Reading a nanobody interface with ribosomal protein bL25

The starting design was a 121-residue nanobody modelled against the strands and adjoining loops of its target, large ribosomal subunit protein bL25. Every structure was computed, and every effect on binding was estimated from those models rather than measured.

Target sequence: MKFEAVVRTDLGKGASRRLRHANQFPAIVYGGEEVPVAIVLDHDSVINQMDKPAFYEVITLVIDGKEVQVKPQDIQRHPYKPKVNHMDFKRV

Starting nanobody: QWQLVESGGGLVQAGGSLRLSCTASGFDVDEYFMGWYRQTAGNEREWVAWILDGGITDYADSVKGRFTISRDNAKNTVYLQMNSLKPEDTAVYYCAALVQRGLPAEYKLYWGQGTPVTVSS

Computed backbone of the complex, before any changes:
């Protein structure tokens, strides 16, 4: 299970709202030997896999062409819509 | 000019506590990932903790459960609360700001001057 990701340069609540309007959401990748990175993921690509058990195991993120093995940690969902607001991933 | 100024280091008995502070100028501490590193003589700097988006924190295994990183945006300051200190925690502690720039993105760490911590047995 593999998702494309883009390094994020715009932080904060206003920036996060603009991402969700563009069918994207913010995430972070941390842990292991490398420094943490803020990324952007495509909402529909991710949410369509979130009902599968394999999503909650080890998955692959492709960040600027480089593959990173991660495990989802915390998922912030919209209280009333089937939308993801934020997600964090820990490197394995 | 970006500046990170650490304070709060000193001499403490094993089992004791210290609170380190890192005050930033030239940028806001909520604009970047902030962290703490430490260094013993003759060794590379060792990562201790990160504070990330939304208050997510991560710690080196050697300090989990004893150290807590936090942030006060109004004071533009990051803290490291160090409890249950051990002699092996003796080091110079550095505040760090992580910056991602360029295409492809490259990571750079900006450092403070360091604050020495000595834990006596």
């Amino acid at each position: 299970m593999k998702f494309e990701a883009v390094v994020r340069t715009d932080l904060g609540k206003g920036a996060s709202r603009r991402l969700r309007h563009a069918n994207q959401f913010p995430a972070i990748v941390y842990g292991g030997e490398e420094v943490p990175v803020a990324i952007v993921l495509d909402h529909d690509s991710v949410i369509n896999q979130m009902d599968k058990p394999a999503f909650y195991e080890v998955i692959t993120l492709v960040i600027d062409g480089k593959e990173v093995q991660v495990k989802p940690q915390d998922i912030q969902r919209h209280p009333y819509k089937p939308k993801v607001n934020h997600m964090d991933f820990k490197r394995v | 000019q970006w500046q990170l100024v650490e304070s709060g280091g000193g001499l403490v008995q094993a089992g004791g506590s210290l609170r380190l502070s890192c005050t930033a100028s030239g940028f806001d501490v909520d604009e970047y990932f902030m962290g703490w590193y430490r260094q013993t003589a003759g060794n590379e700097r060792e990562w201790v903790a990160w504070i990330l988006d939304g208050g997510i924190t991560d710690y080196a295994d050697s300090v989990k459960g004893r150290f807590t990183i936090s942030r006060d945006n109004a004071k533009n300051t990051v803290y490291l609360q160090m409890n249950s200190l051990k002699p092996e925690d003796t080091a110079v502690y550095y505040c760090a700001a992580l910056v991602q720039r360029g295409l492809p993105a490259e990571y750079k760490l900006y450092w403070g001057q360091g604050t020495p911590v000595t834990v006596s047995s």

With each chain numbered sequentially, the binder's F33 in CDR1 and W50, L52 and I56 in CDR2 together covered a largely nonpolar target surface made of I28, Y30 and V35 to A38. At its edges, binder D53 and D58 formed salt bridges with target R8 and K90, respectively, while CDR3 rested against target V7 and V35 to V37.

The first candidate carried D53E, and predicted binding was stronger than for the start. Like the aspartate, the glutamate paired with target R8 and touched I28, but it also packed against H86 and hydrogen-bonded to it. Binder F33 gained target L11 as well. The extra methylene probably gave the carboxylate more reach without sacrificing its charge partner. This became the running best.

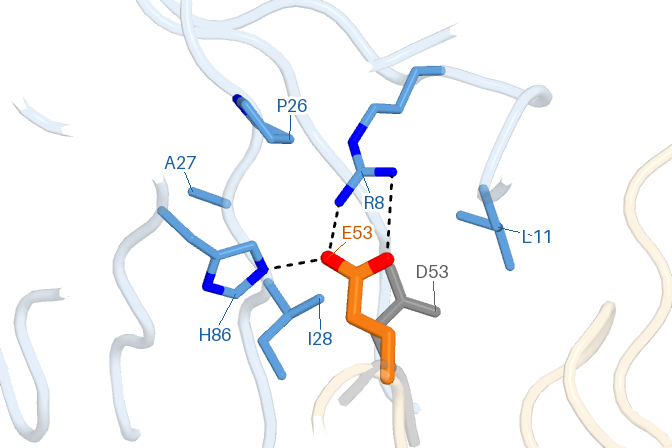
D53E beside target R8, I28 and H86, with the old side chain in gray, the new one in orange and target residues in blue. Dashes in these pictures mark polar contacts in a single prediction; the text counts only contacts that most of the models share.

With L52S, predicted affinity fell sharply. The leucine had lain against target I28, Y30 and P36, whereas the serine variant could not be placed reliably on the target. A small polar side chain presumably left this hydrophobic patch poorly covered.

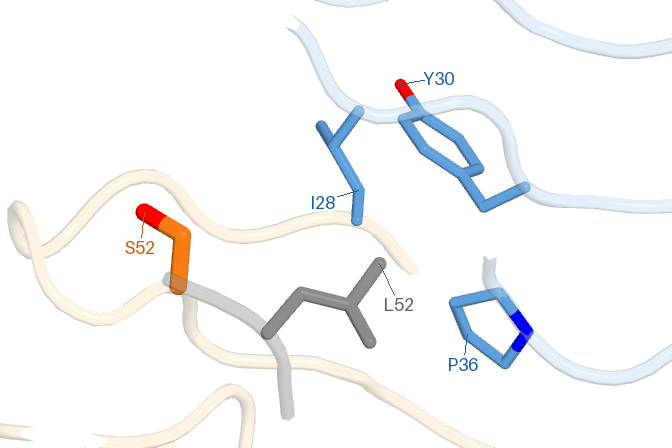
L52S with target I28, Y30 and P36.

Pairing E53N with I56M had a strongly negative predicted effect, and no dependable binding arrangement emerged. Asparagine lacked the charge that had paired with target R8, and flexible methionine replaced a branched side chain seated on target I28, Y30 and D88. Either change could have been responsible.

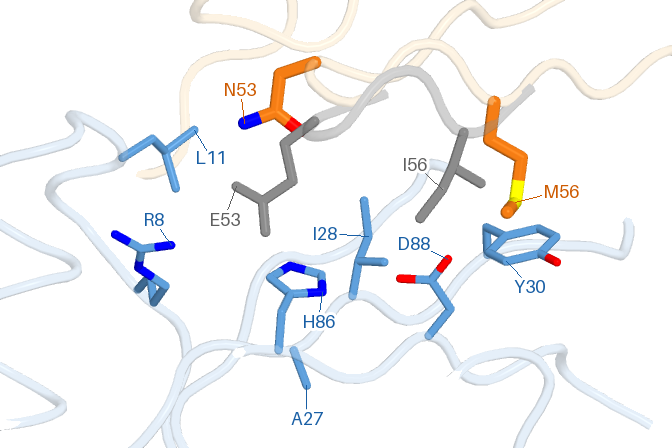
E53N and I56M near target R8, I28, Y30, H86 and D88.

A candidate combining F33T, W50M and E53I underperformed badly in silico. Its position on the target was too uncertain for new contacts to be read. It had given up the aromatic rings covering target L11, I28 and V35 to A38, along with the acid facing R8, so lost packing and lost charge pairing were both plausible causes.

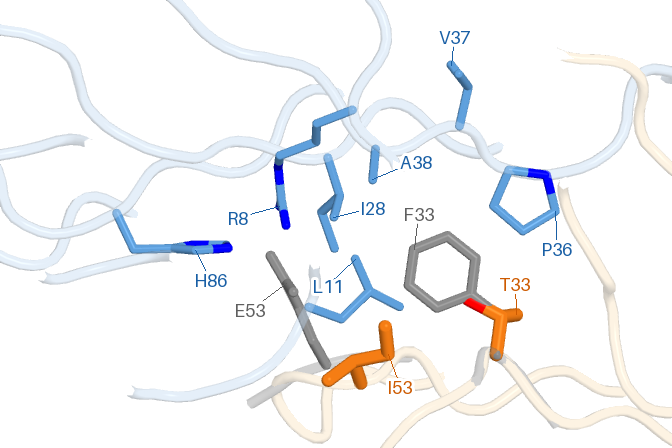
E53I and F33T laid onto the earlier pose, near target R8, L11, I28 and P36.

L52Y together with L98Y was predicted to bind much worse. Binder L52 had met target I28, Y30 and P36, and binder L98 had met V35 and P36. Bulkier tyrosines may have crowded the shared proline, although without a trustworthy model of the complex this remained a guess.

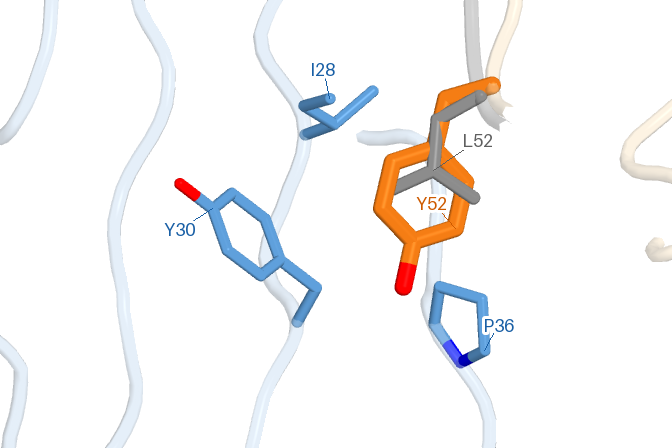
L52Y superimposed on the earlier pose, with target I28, Y30 and P36.

I56V together with L103Q was predicted to bind better. The valine, shorter by a carbon, kept target I28 and Y30 but let go of D88 in this model, and binder Y107 lost target V37. Neither residue at binder position 103 touched the target consistently. These contacts did not explain the gain. Both changes passed into the running best, joining E53.

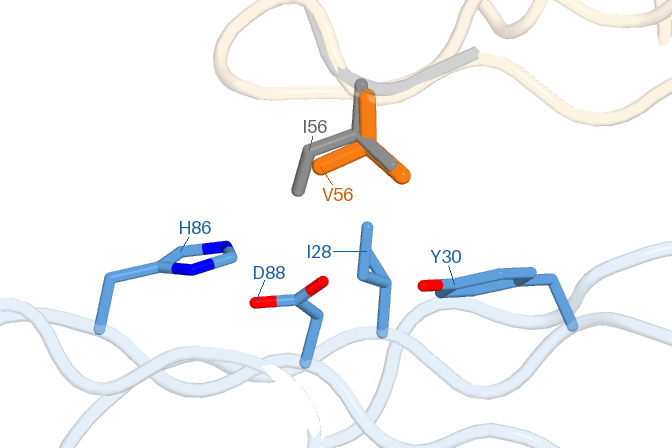
I56V among target I28, Y30, H86 and D88.

Predicted binding became far weaker with D58Y, L98Y and R101N. Binder D58 had been lying against target Y30 and hydrogen-bonding to the backbone of G31, while binder R101 only grazed target T9. The candidate gave no reliable complex. L98Y, facing target V35 and P36, had again accompanied a large loss, which made it a suspect, though it was not tested alone.

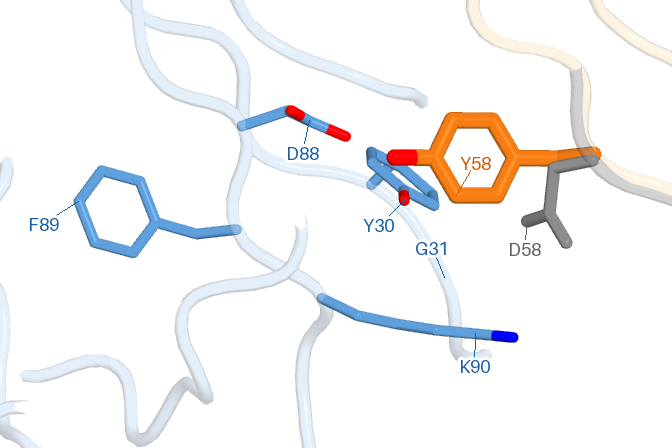
D58Y laid onto the earlier pose, beside target Y30, G31 and K90.

The candidate with G54F, L98V and Y107R outperformed the running best in silico. Where glycine had made no lasting contact, binder F54 packed against target P26, I28 and H86. Binder V98 kept target V35 but lost P36, and binder R107 reached V37 as well as V35. Binder E53 traded its hydrogen bond to target H86 for one to the G12 backbone and also met L11. In CDR3, Q100 gained target T9 while A105 left target V7. Extending the hydrophobic interface with a ring was an appealing explanation, but no variant isolated it. All three changes were carried forward.

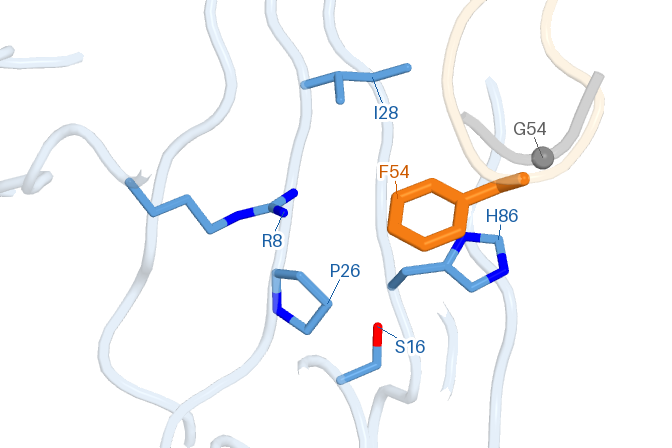
G54F near target P26, I28 and H86.

W50L alone had a large negative predicted effect. Tryptophan had spanned target V35 and P36, while leucine reached only P36. Binder F54 also lost target P26, and added hydrogen bonds to target H86 and the R8 backbone did not compensate. The breadth of the indole ring seemed to matter beyond simple hydrophobicity.

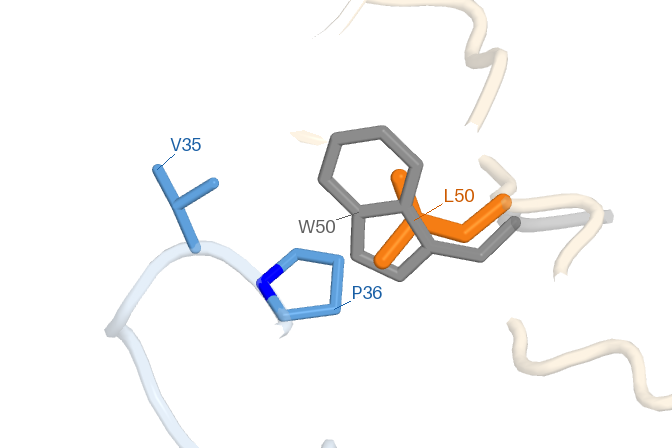
W50L with target V35 and P36.

When E31M and W50I were made together, predicted affinity dropped steeply. Methionine turned a glancing contact with target L11 into real packing, but isoleucine, like leucine before it, held target P36 and missed V35. The parallel with W50L pointed to the missing tryptophan as the likelier cause.

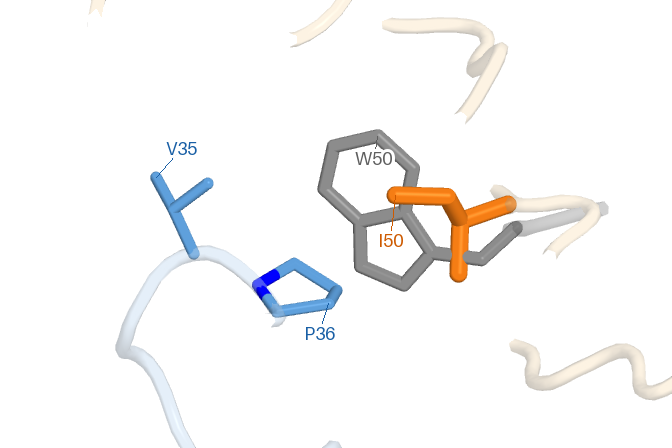
W50I with target V35 and P36.

L52E with E53D gave much weaker predicted binding, and the binder could not be positioned with confidence. A carboxylate facing target I28, Y30 and P36 would have had to shed water with no positive partner there to repay the cost. Shortening binder E53, which had engaged target R8, L11 and G12, also reversed an earlier gain and may have added to the loss.

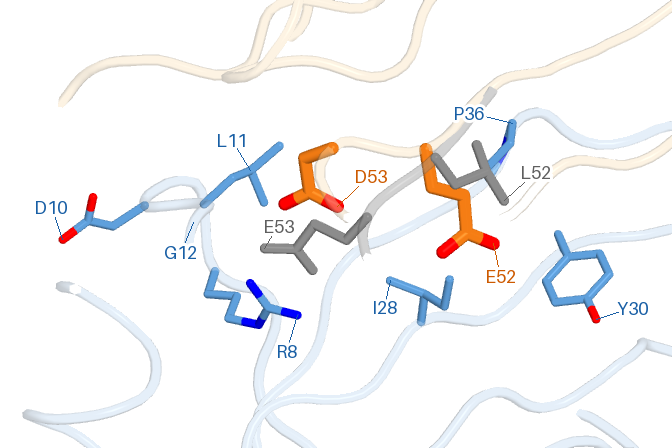
E53D and L52E superimposed on the earlier pose, near target R8, G12, I28 and Y30.

F33M left predicted binding essentially unchanged. Methionine kept target P36, V37 and A38 but lost the ring's contacts with L11 and I28. Binder Q100 gained target V7 and hydrogen bonds to the R8 and A38 backbones, while the links from binder E53 to target G12 and from binder D58 to target K90 disappeared. A long, flexible nonpolar chain apparently served about as well as the ring. The running best retained F33.

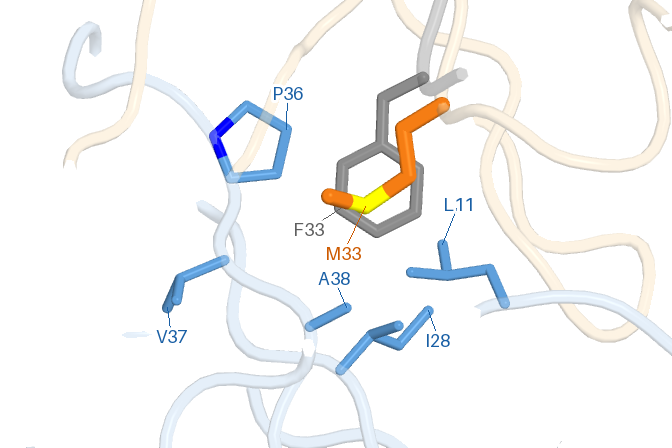
F33M among target L11, I28, P36, V37 and A38.

The combination of F33L, L52I and D58E was predicted to bind far worse. The binder shifted, leaving its L33 on only target I28 and P36, while its I52 lost the leucine's contacts and merely brushed target A38 and H86. Binder E58 hydrogen-bonded to target Y30, but lost the K90 salt bridge and lay near the acidic D74 and D88. Each change preserved chemical class, so the result suggested that length and branching mattered too.

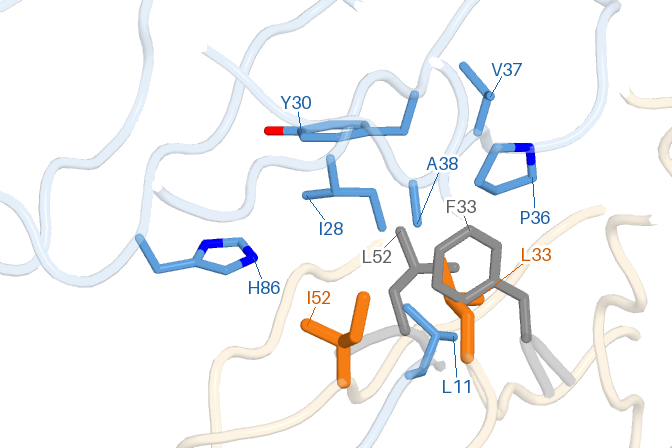
F33L and L52I near target I28, Y30, P36 and A38.

For E31D, L52H and E53D together, the predicted effect was strongly negative. Histidine retained target I28 but not Y30 or P36. Binder D53 no longer paired with target R8 and only skimmed G12, and binder position 31 stayed peripheral. New hydrogen bonds to target Q76 and the R8 backbone appeared insufficient to offset thinner central packing and the missing salt bridge.

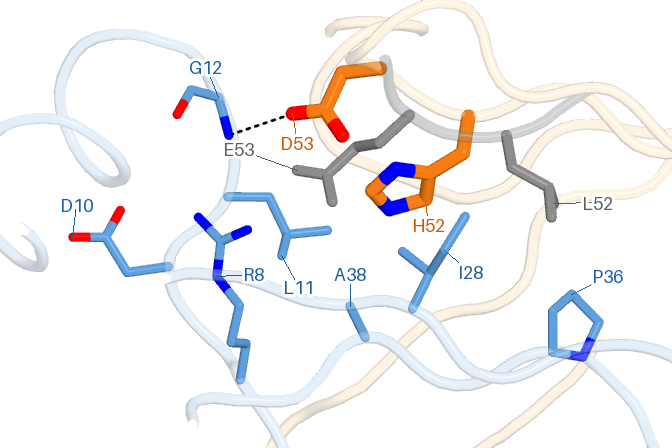
E53D and L52H near target R8, G12, I28 and P36.

A candidate bearing F33I, F54D and V56L underperformed by a wide margin in silico. In a displaced pose, binder I33 held only target I28 and P36, and binder L56 kept target Y30 and D88 but lost I28. Binder D54 gave up target P26 and I28, hydrogen-bonded to Q76, and sat close to D74 and D88. Lost packing and repulsion between acids probably outweighed a new salt bridge from binder D30 to target K13.

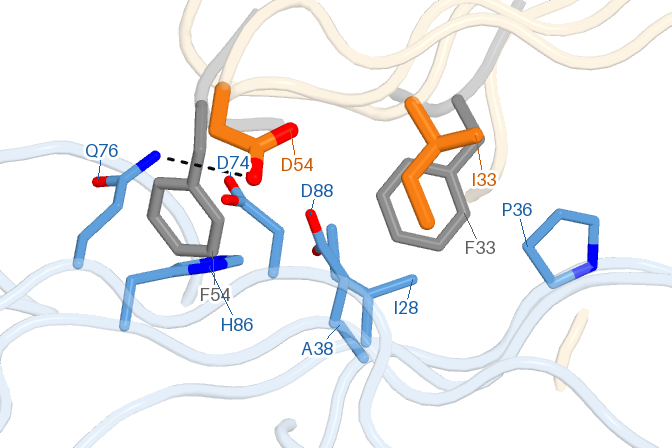
F54D and F33I with target I28, P36, D74, Q76 and D88.

Predicted affinity fell a long way with E53D, F54E and R107G. Binder D53 still paired with target R8, and binder E54 found a salt bridge with target R20. However, the phenylalanine's packing against target P26 and I28 was gone, as was the arginine's against V35 and V37. An added charge pair seemed a poor exchange for that nonpolar contact.

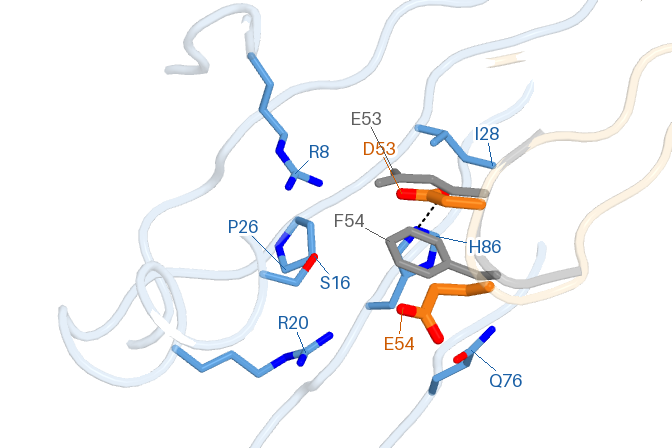
F54E and E53D with target R8, R20, P26, I28 and H86.

D28T, V98L and R107T together made no appreciable difference to predicted binding. Binder position 28 had no stable contact before or after. Binder L98 regained target P36, while binder T107 lost target V37 and scarcely reached V35. Either these positions were tolerant or the effects cancelled, and the running best stood.

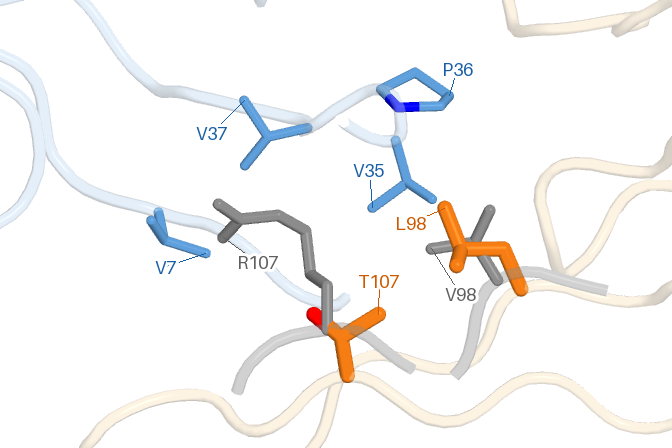
R107T and V98L near target V7, V35, P36 and V37.

The best design overall was therefore the candidate that had accumulated D53E, G54F, I56V, L98V, L103Q and Y107R. It was predicted to bind far better than the start, although confidence in its modelled interface was only moderate.

Final nanobody: QWQLVESGGGLVQAGGSLRLSCTASGFDVDEYFMGWYRQTAGNEREWVAWILEFGVTDYADSVKGRFTISRDNAKNTVYLQMNSLKPEDTAVYYCAAVVQRGQPAERKLYWGQGTPVTVSS

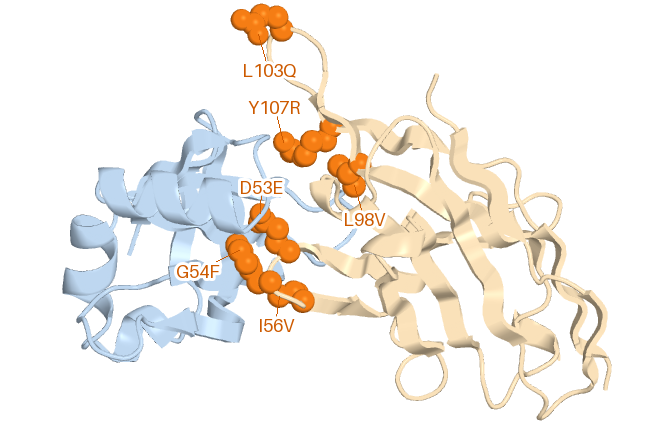
The whole final complex, with the target in pale blue, the binder in pale orange and side chains that differ from the start as orange spheres.

Against this target, the predictions favored a closely fitted hydrophobic centre carried mainly by CDR2. Single changes gave the clearest support to binder W50, a broad ring across target V35 and P36, and binder L52, a leucine against target I28, Y30 and P36. Binder position 33 accepted phenylalanine or methionine, both able to reach target P36 to A38. The best design extended this surface with F54 over target P26, I28 and H86 and a compact V56 against target I28 and Y30, though each arrived alongside other changes.

At the rim, the models favored acids facing the target's basic residues: glutamate over aspartate at binder position 53 for target R8 and, less certainly, binder D58 near target Y30 and K90. CDR3 appeared more permissive, with valine or leucine at 98 and several side chains at 107. The predictions argued against shrinking binder W50 or making L52 small and polar. On the weaker evidence of combined changes, they also discouraged other replacements at binder position 52, shorter branched residues at 33, uncharged ones at 53, acids at 54 and tyrosine at 98. Extra polar contacts at the edge generally did not rescue predicted binding once the central packing was lost.